# Fitting a minibinder to an LSM domain protein

This site poses a problem of mixed chemistry. Aromatic rings and other nonpolar groups sit on strands and loops among amides, hydroxyls and charges. A binder has to cover the greasy parts without stripping water from polar groups that it cannot partner.

The target is an LSM domain-containing protein from Enterobacterales, possibly a single domain of it: MNTKELIEKWASGRKSFYFFLPDGPYGRPFDNQYLIDKVEEVNGDIIIKFKEGLALRFTGMVNVVDDGCNLLINNYNSCDLVINGSLEKSFDYGEVALSGF

The starting design is a 72-residue minibinder: GLYFEKIIEEPEYIMVIDINQDGNELNVVLYVLLKKKEPGEEQEEEYFIFKYTLTDDGTIIVFIFSFRLKRR

This is the structural model for those sequences.
């Protein structure tokens, strides 16, 4: 199962998601739950698209850990927060978590 | 009630990030800075998500999820 399919399978059956970025809790977007629209793989990059124009783009070879209601994503070259097509933040360190129910 | 101290081990600082109600569900998200266990160690951070659901028969179900996130 590839990374895209792993994320899709983990997300399937879950209603909504928090996501947590390495610059938290001092930054956004820790204050809302989001709906995943789709997960894509484009030129090796993994893109988790949420409703309302929000996306997380992971570059490089990522590692994904299914930890029940939490999904941990690390080892990326970068994690980009994209809002309405514009890069809002980018991280080349740390880990990202999604929590879904 | 919400008794975070019984679940969270030795917090130094607790911040409520989000309180969100959606129908019969209440979600509370906490950021926790944990006390150092040993001198010279970096403090650990842990996020908690408490999901309370009120069922049709008046029962409250609590789901508690937590994780530690590497930020450096």
């Amino acid at each position: 199962m590839n990374t895209k399919e792993l994320i899709e399978k983990w997300a399937s059956g879950r209603k909504s998601f928090y996501f947590f970025l390495p610059d938290g809790p001092y930054g956004r977007p820790f204050d809302n739950q989001y709906l995943i629209d789709k997960v894509e793989e484009v030129n090796g990059d993994i893109i988790i698209k949420f409703k309302e124009g929000l996306a997380l783009r992971f570059t490089g070879m990522v590692n994904v850990v299914d930890d029940g209601c939490n999904l941990l994503i690390n080892n990326y070259n970068s994690c980009d927060l994209v809002i309405n097509g514009s890069l809002e933040k980018s991280f080349d360190y740390g880990e990202v978590a999604l929590s879904g129910f | 009630g919400l008794y975070f101290e019984k679940i969270i081990e030795e917090p130094e600082y607790i911040m409520v990030i989000d309180i969100n109600q959606d129908g019969n569900e209440l979600n509370v998200v906490l950021y926790v800075l944990l006390k150092k266990k040993e001198p010279g160690e970096e403090q650990e951070e842990e996020y908690f998500i408490f999901k309370y659901t009120l069922t049709d028969d008046g029962t409250i179900i609590v789901f508690i999820f937590s994780f530690r996130l590497k930020r450096r």

Every structure and outcome here is computed, not measured in an assay. Each variant is made from the current lead, the best design so far, and compared with it.

## 1. F67S

Phe67, on the binder's fourth strand, rests against target Phe20, Asn70 and Ala97. With serine there, predicted affinity is compromised. No reliable binding pose emerges, probably because serine is too small and polar to replace the ring.

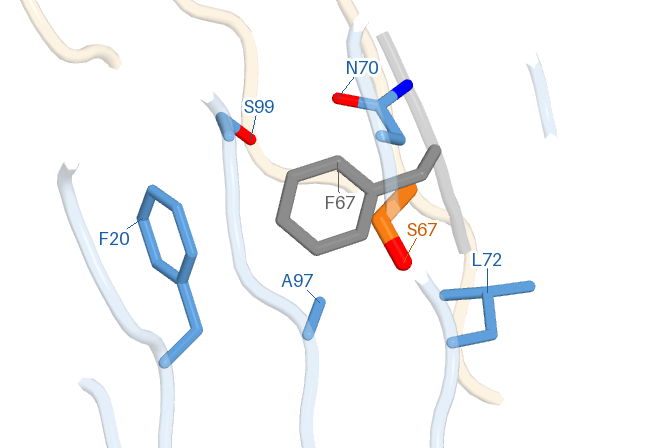
F67S laid onto the earlier design's pose, with the old side chain gray, the new one orange, and target Phe20, Asn70 and Ala97 blue. These views use one predicted model apiece and draw its polar contacts as dashes; only those that persist from model to model count as bonds in the text.

## 2. K51A

Binder Lys51, on strand 3, lies against target Phe101. Modelled affinity following K51A turns out lower. The complex cannot be placed with confidence, which suggests that lysine's long side chain helps seat the binder.

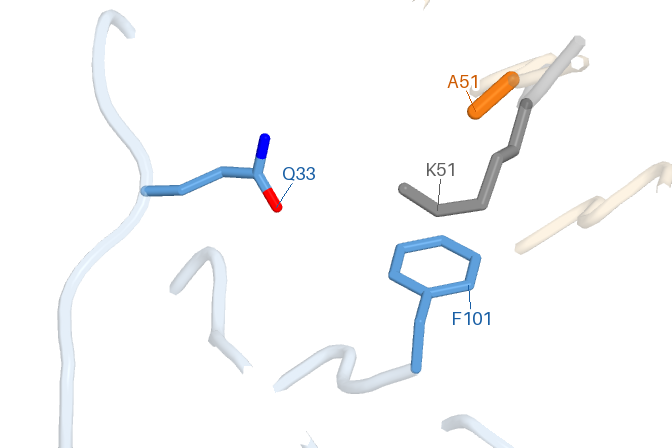
K51A laid onto the earlier design's pose, beside target Gln33 and Phe101.

## 3. F67Y

This mutation adds a hydroxyl to the binder ring that meets target Phe20, Asn70 and Ala97. The variant's predicted affinity rises far above the start's, making it the current lead.

Tyr67 keeps those contacts, reaches target Leu72 and Glu95, and hydrogen-bonds to Glu95. Tyrosine seems to suit both sides of this spot, offering a ring to the nonpolar surface and a donor to the polar edge.

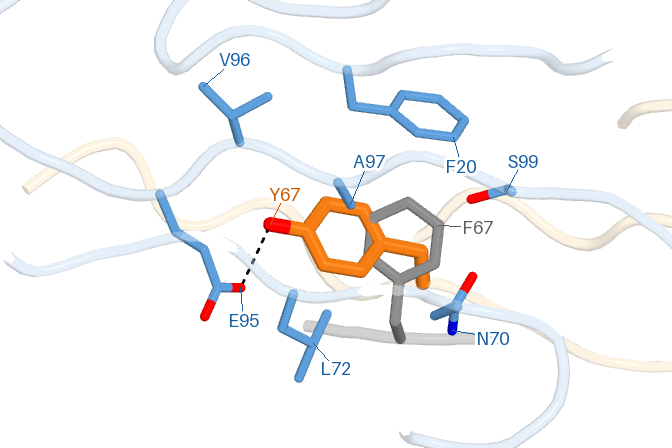
F67Y among target Phe20, Asn70, Leu72, Glu95 and Ala97.

## 4. N27L+F63E+F65N

Binder Asn27, on strand 2, only grazes target Tyr18, Gln33 and Phe101. On the binder's strand 4, Phe63 and Phe65 both touch target Cys69 and Phe101, and Phe65 also meets Asn70 and Ser99. The computed call is improved binding, and all three mutations carry forward.

Leu27 packs against target Gln33 and Phe101, while Glu63 still touches Phe101. Asn65 stays against target Cys69 and Phe101 and hydrogen-bonds to Asn70 and Ser99. Added packing and better polar pairing could both help, but no single mutation can take the credit.

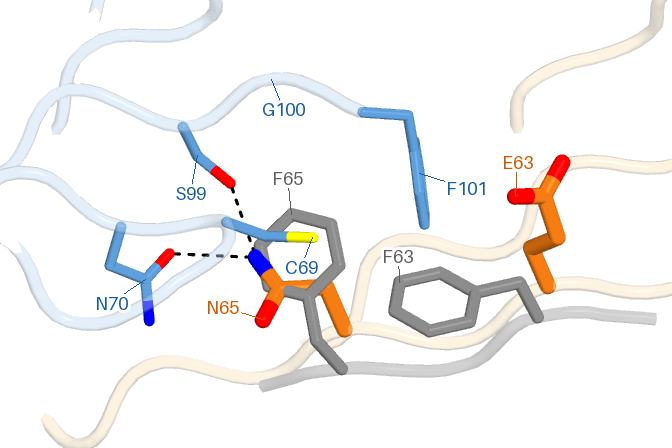
F65N and F63E near target Cys69, Asn70, Ser99 and Phe101.

## 5. K51I

Isoleucine replaces the binder lysine that leans on target Phe101. Under K51I, expected affinity moves downward. Ile51 still touches Phe101, but binder contacts with target Phe20 and Pro25 thin out elsewhere. Since alanine also falls short, lysine's reach or charge may matter more than greasiness.

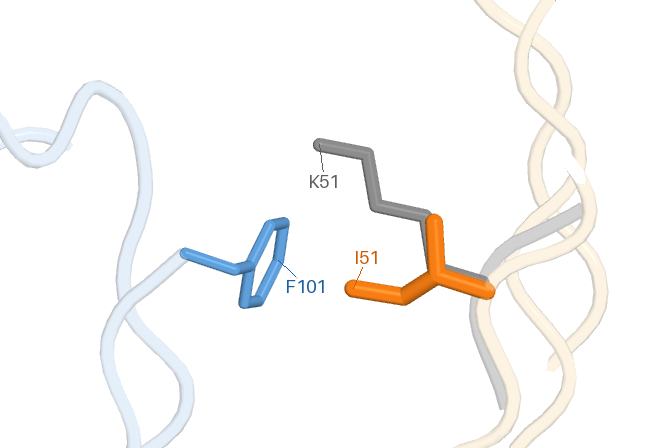
K51I beside target Phe101.

## 6. M15A+L27T+Y47K

Binder Met15 touches target Pro25 and Tyr26, binder Leu27 meets Gln33 and Phe101, and binder Tyr47, on strand 3, covers Phe20 and Pro25. Predicted affinity for this combination is severely compromised. No dependable pose remains. The mutations plausibly remove too much nonpolar packing, though their effects cannot be separated.

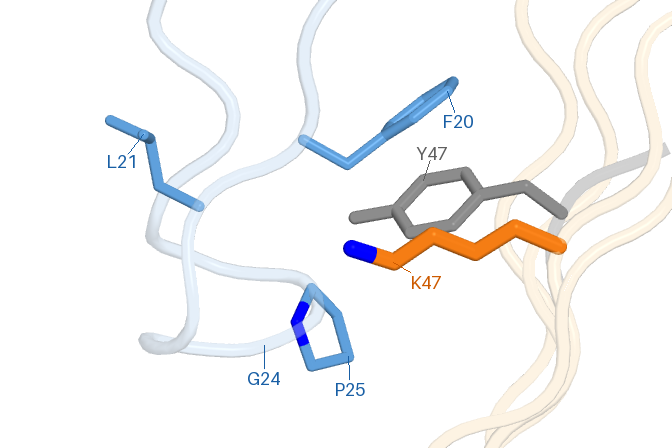
Y47K near target Phe20, Gly24 and Pro25.

## 7. M15L+Y47H+I64L

The binder's Met15, on strand 1, sits against target Pro25 and Tyr26, and its Tyr47 against Phe20 and Pro25, while its Ile64 just brushes Phe101. Computed affinity turns out much lower.

Leu15 has no lasting target contact, His47 touches target Phe20 and Phe30, and Leu64 remains peripheral. Uncovering target Pro25 may be the cost, but no one mutation is isolated.

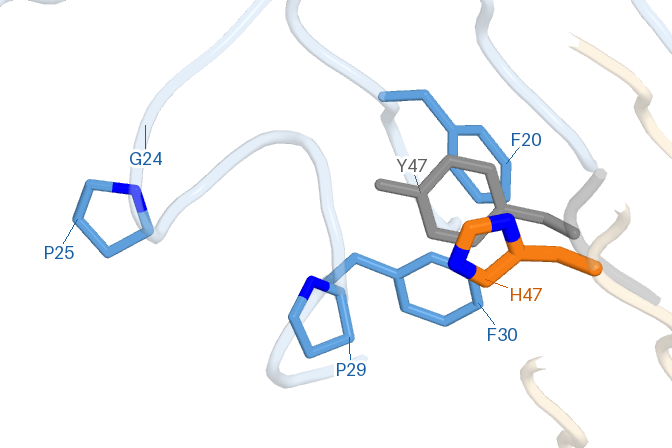
Y47H near target Phe20, Pro25 and Phe30.

## 8. Y67M

Binder Tyr67 packs against target Phe20, Leu72, Glu95 and Ala97, and hydrogen-bonds to Glu95. The Y67M variant's predicted affinity sinks far below the current lead's.

Met67 reaches only target Phe20 and Asn70, and binder Lys51 and Glu63 come away from Phe101. A flexible thioether apparently replaces neither the flat ring nor its hydroxyl.

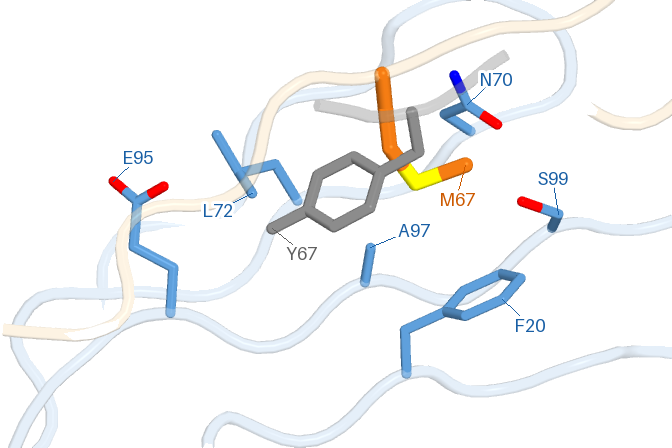
Y67M among target Phe20, Asn70, Leu72, Glu95 and Ala97.

## 9. Y67W

Tryptophan puts a larger ring system where binder Tyr67 spans target Phe20, Leu72, Glu95 and Ala97. The modelled call is greatly weakened binding. Trp67 retains Phe20 and Ala97 but loses Leu72 and Glu95, including the hydrogen bond. Aromatic character alone seems insufficient, as indole has a different shape and carries its donor elsewhere.

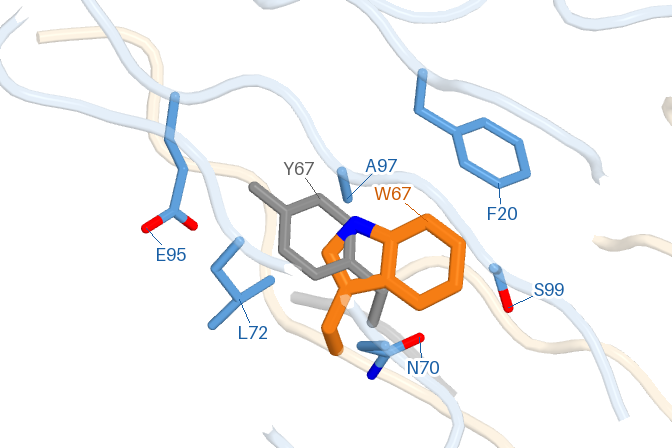
Y67W among target Phe20, Leu72, Glu95 and Ala97.

## 10. L27S

Binder Leu27 lies against target Gln33 and Phe101. Under L27S, predicted affinity moves downward. Ser27 only skims target Tyr18 and Gln33, and binder Met15, Val29 and Tyr31 lose contacts with Phe20 or Pro25. In this background, serine appears to give up packing with little in return.

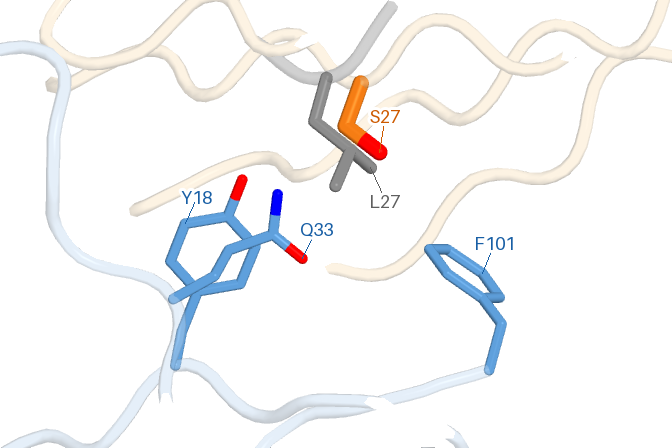
L27S near target Tyr18, Gln33 and Phe101.

## 11. P11A

Pro11 sits in a binder loop and makes no steady contact with the target. Expected affinity for P11A is improved, and this variant becomes the current lead.

Ala11 makes no steady contact either. Elsewhere, binder Tyr67 gains target Asn70 and binder Leu69 gains Gly24, while some packing against Phe20 and Pro25 disappears. These contacts do not explain the gain.

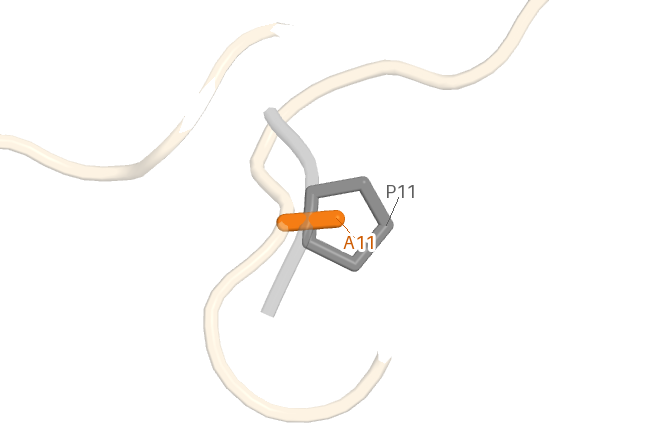
P11A, with no target residue close enough to be drawn.

## 12. Y47P

Binder Tyr47 bridges target Phe20 and Pro25. Modelled affinity following Y47P turns out lower. Pro47 keeps only Phe20. The shorter reach probably hurts, and proline, lacking a backbone NH, may also disturb strand 3.

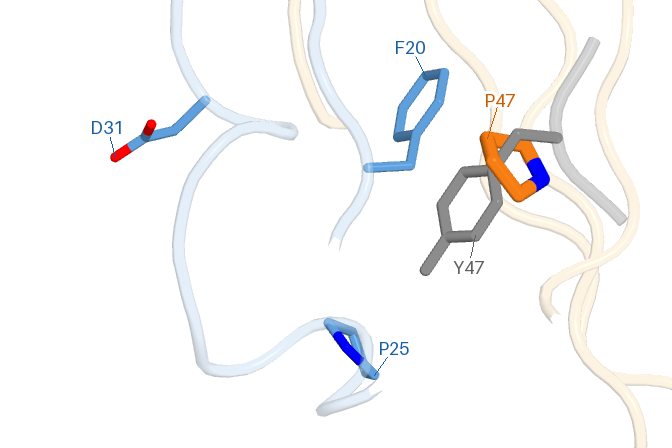
Y47P near target Phe20, Pro25 and Asp31.

## 13. Y67E

Binder Tyr67 now touches target Phe20, Asn70, Leu72, Ala97 and its hydrogen-bond partner Glu95. The Y67E variant's computed affinity drops far below the current lead's. No trustworthy pose is found. Glutamate would put a charge against nonpolar surface and near another acid, both likely penalties.

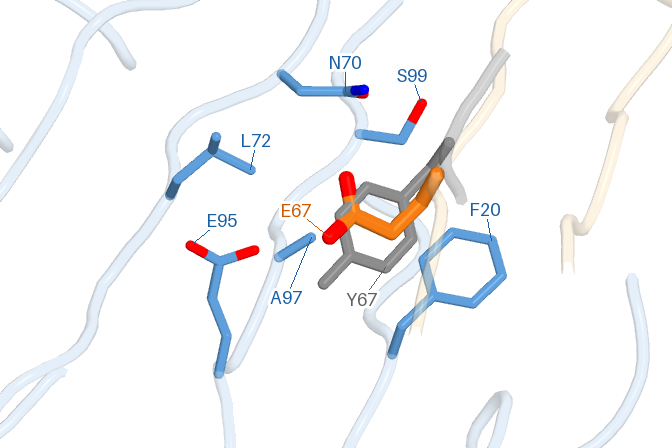
Y67E among target Phe20, Leu72, Glu95 and Ala97.

## 14. L27S

L27S returns in a lead carrying Ala11, where binder Leu27 packs only against target Phe101. The prediction is roughly unchanged binding, and the current lead keeps leucine.

This time Ser27 hydrogen-bonds to target Gln33, which may offset the lost packing. The same mutation can fare differently in two nearly identical backgrounds.

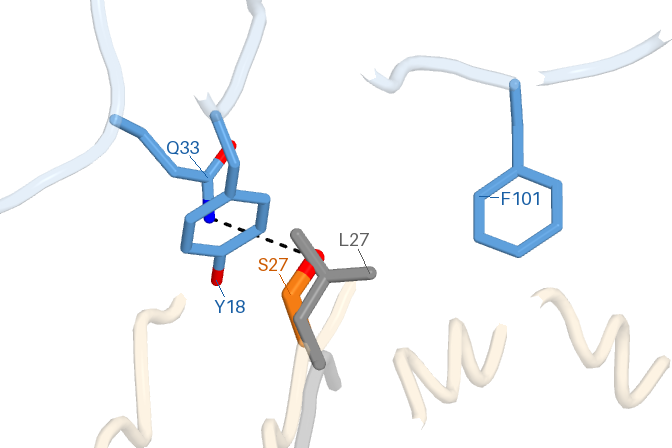
L27S beside target Tyr18, Gln33 and Phe101.

## 15. N20F

Binder Asn20, on strand 1, hydrogen-bonds to target Tyr18. Under N20F, expected affinity moves downward. The new ring lies against target Asp31 and Gln33, polar neighbors that probably offer too little to repay the lost bond.

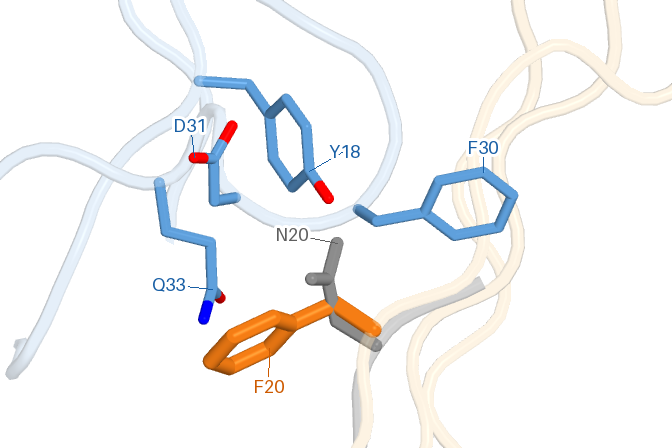
N20F near target Tyr18, Phe30, Asp31 and Gln33.

## 16. E63G+Y67Q+R72K

Binder Glu63 touches target Phe101, and binder Tyr67 sits among Phe20, Asn70, Leu72, Glu95 and Ala97. The binder's terminal Arg72 lightly brushes target Tyr93 and Gly94. Predicted affinity for the trio is badly compromised.

The variant has no well-defined pose. Losing tyrosine is a likely cause, given the other results at position 67, but its two companion mutations may contribute.

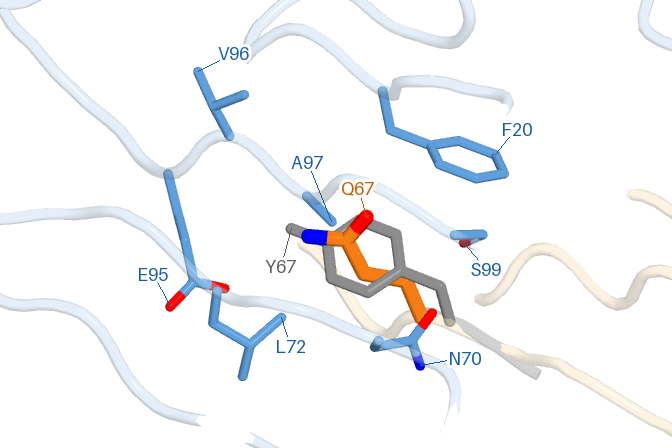
Y67Q among target Phe20, Asn70, Leu72, Glu95 and Ala97.

## What this target wants

The best design overall is variant 11, which carries P11A+N27L+F63E+F65N+F67Y. It is predicted to bind far better than the start, with a confidently modelled interface.

Its sequence is: GLYFEKIIEEAEYIMVIDINQDGNELLVVLYVLLKKKEPGEEQEEEYFIFKYTLTDDGTIIVEINSYRLKRR

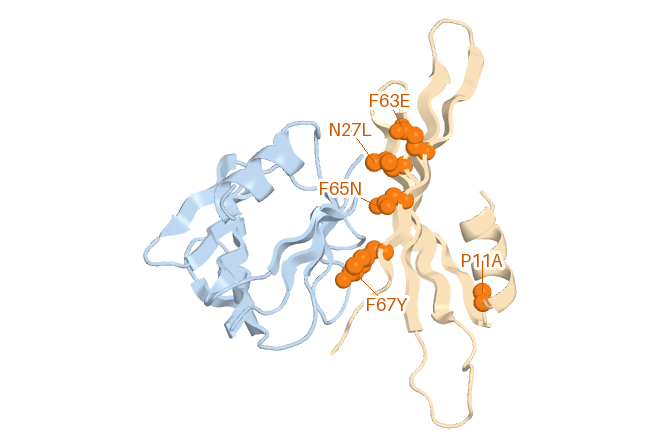
The whole final complex, with the target pale blue, the binder pale orange, and side chains that differ from the start as orange spheres.

Above all, the predictions favor tyrosine at binder position 67, where it covers target Phe20, Leu72 and Ala97 and hydrogen-bonds to Glu95. Phenylalanine, methionine, tryptophan and glutamate all fall far short of it. Nearby, backbone hydrogen bonds link binder Ser66 to target Asn70 and binder Lys70 to Glu95.

They also favor keeping the target's rings covered. Binder Tyr47 spans Phe20 and Pro25, binder Ile49 (never varied) touches Tyr18, Phe20 and Phe101, and the binder's long Lys51 lies against Phe101. Binder Leu27, Glu63 and Asn65 also meet Phe101 and are favored as a set, although position 27 tolerates serine in the final background.

Polar target groups appear to want polar partners, such as binder Asn20 for Tyr18 and binder Asn65 for Asn70. The predictions argue against phenylalanine at binder position 20, proline at 47, alanine or isoleucine at 51, and giving up the tyrosine at 67.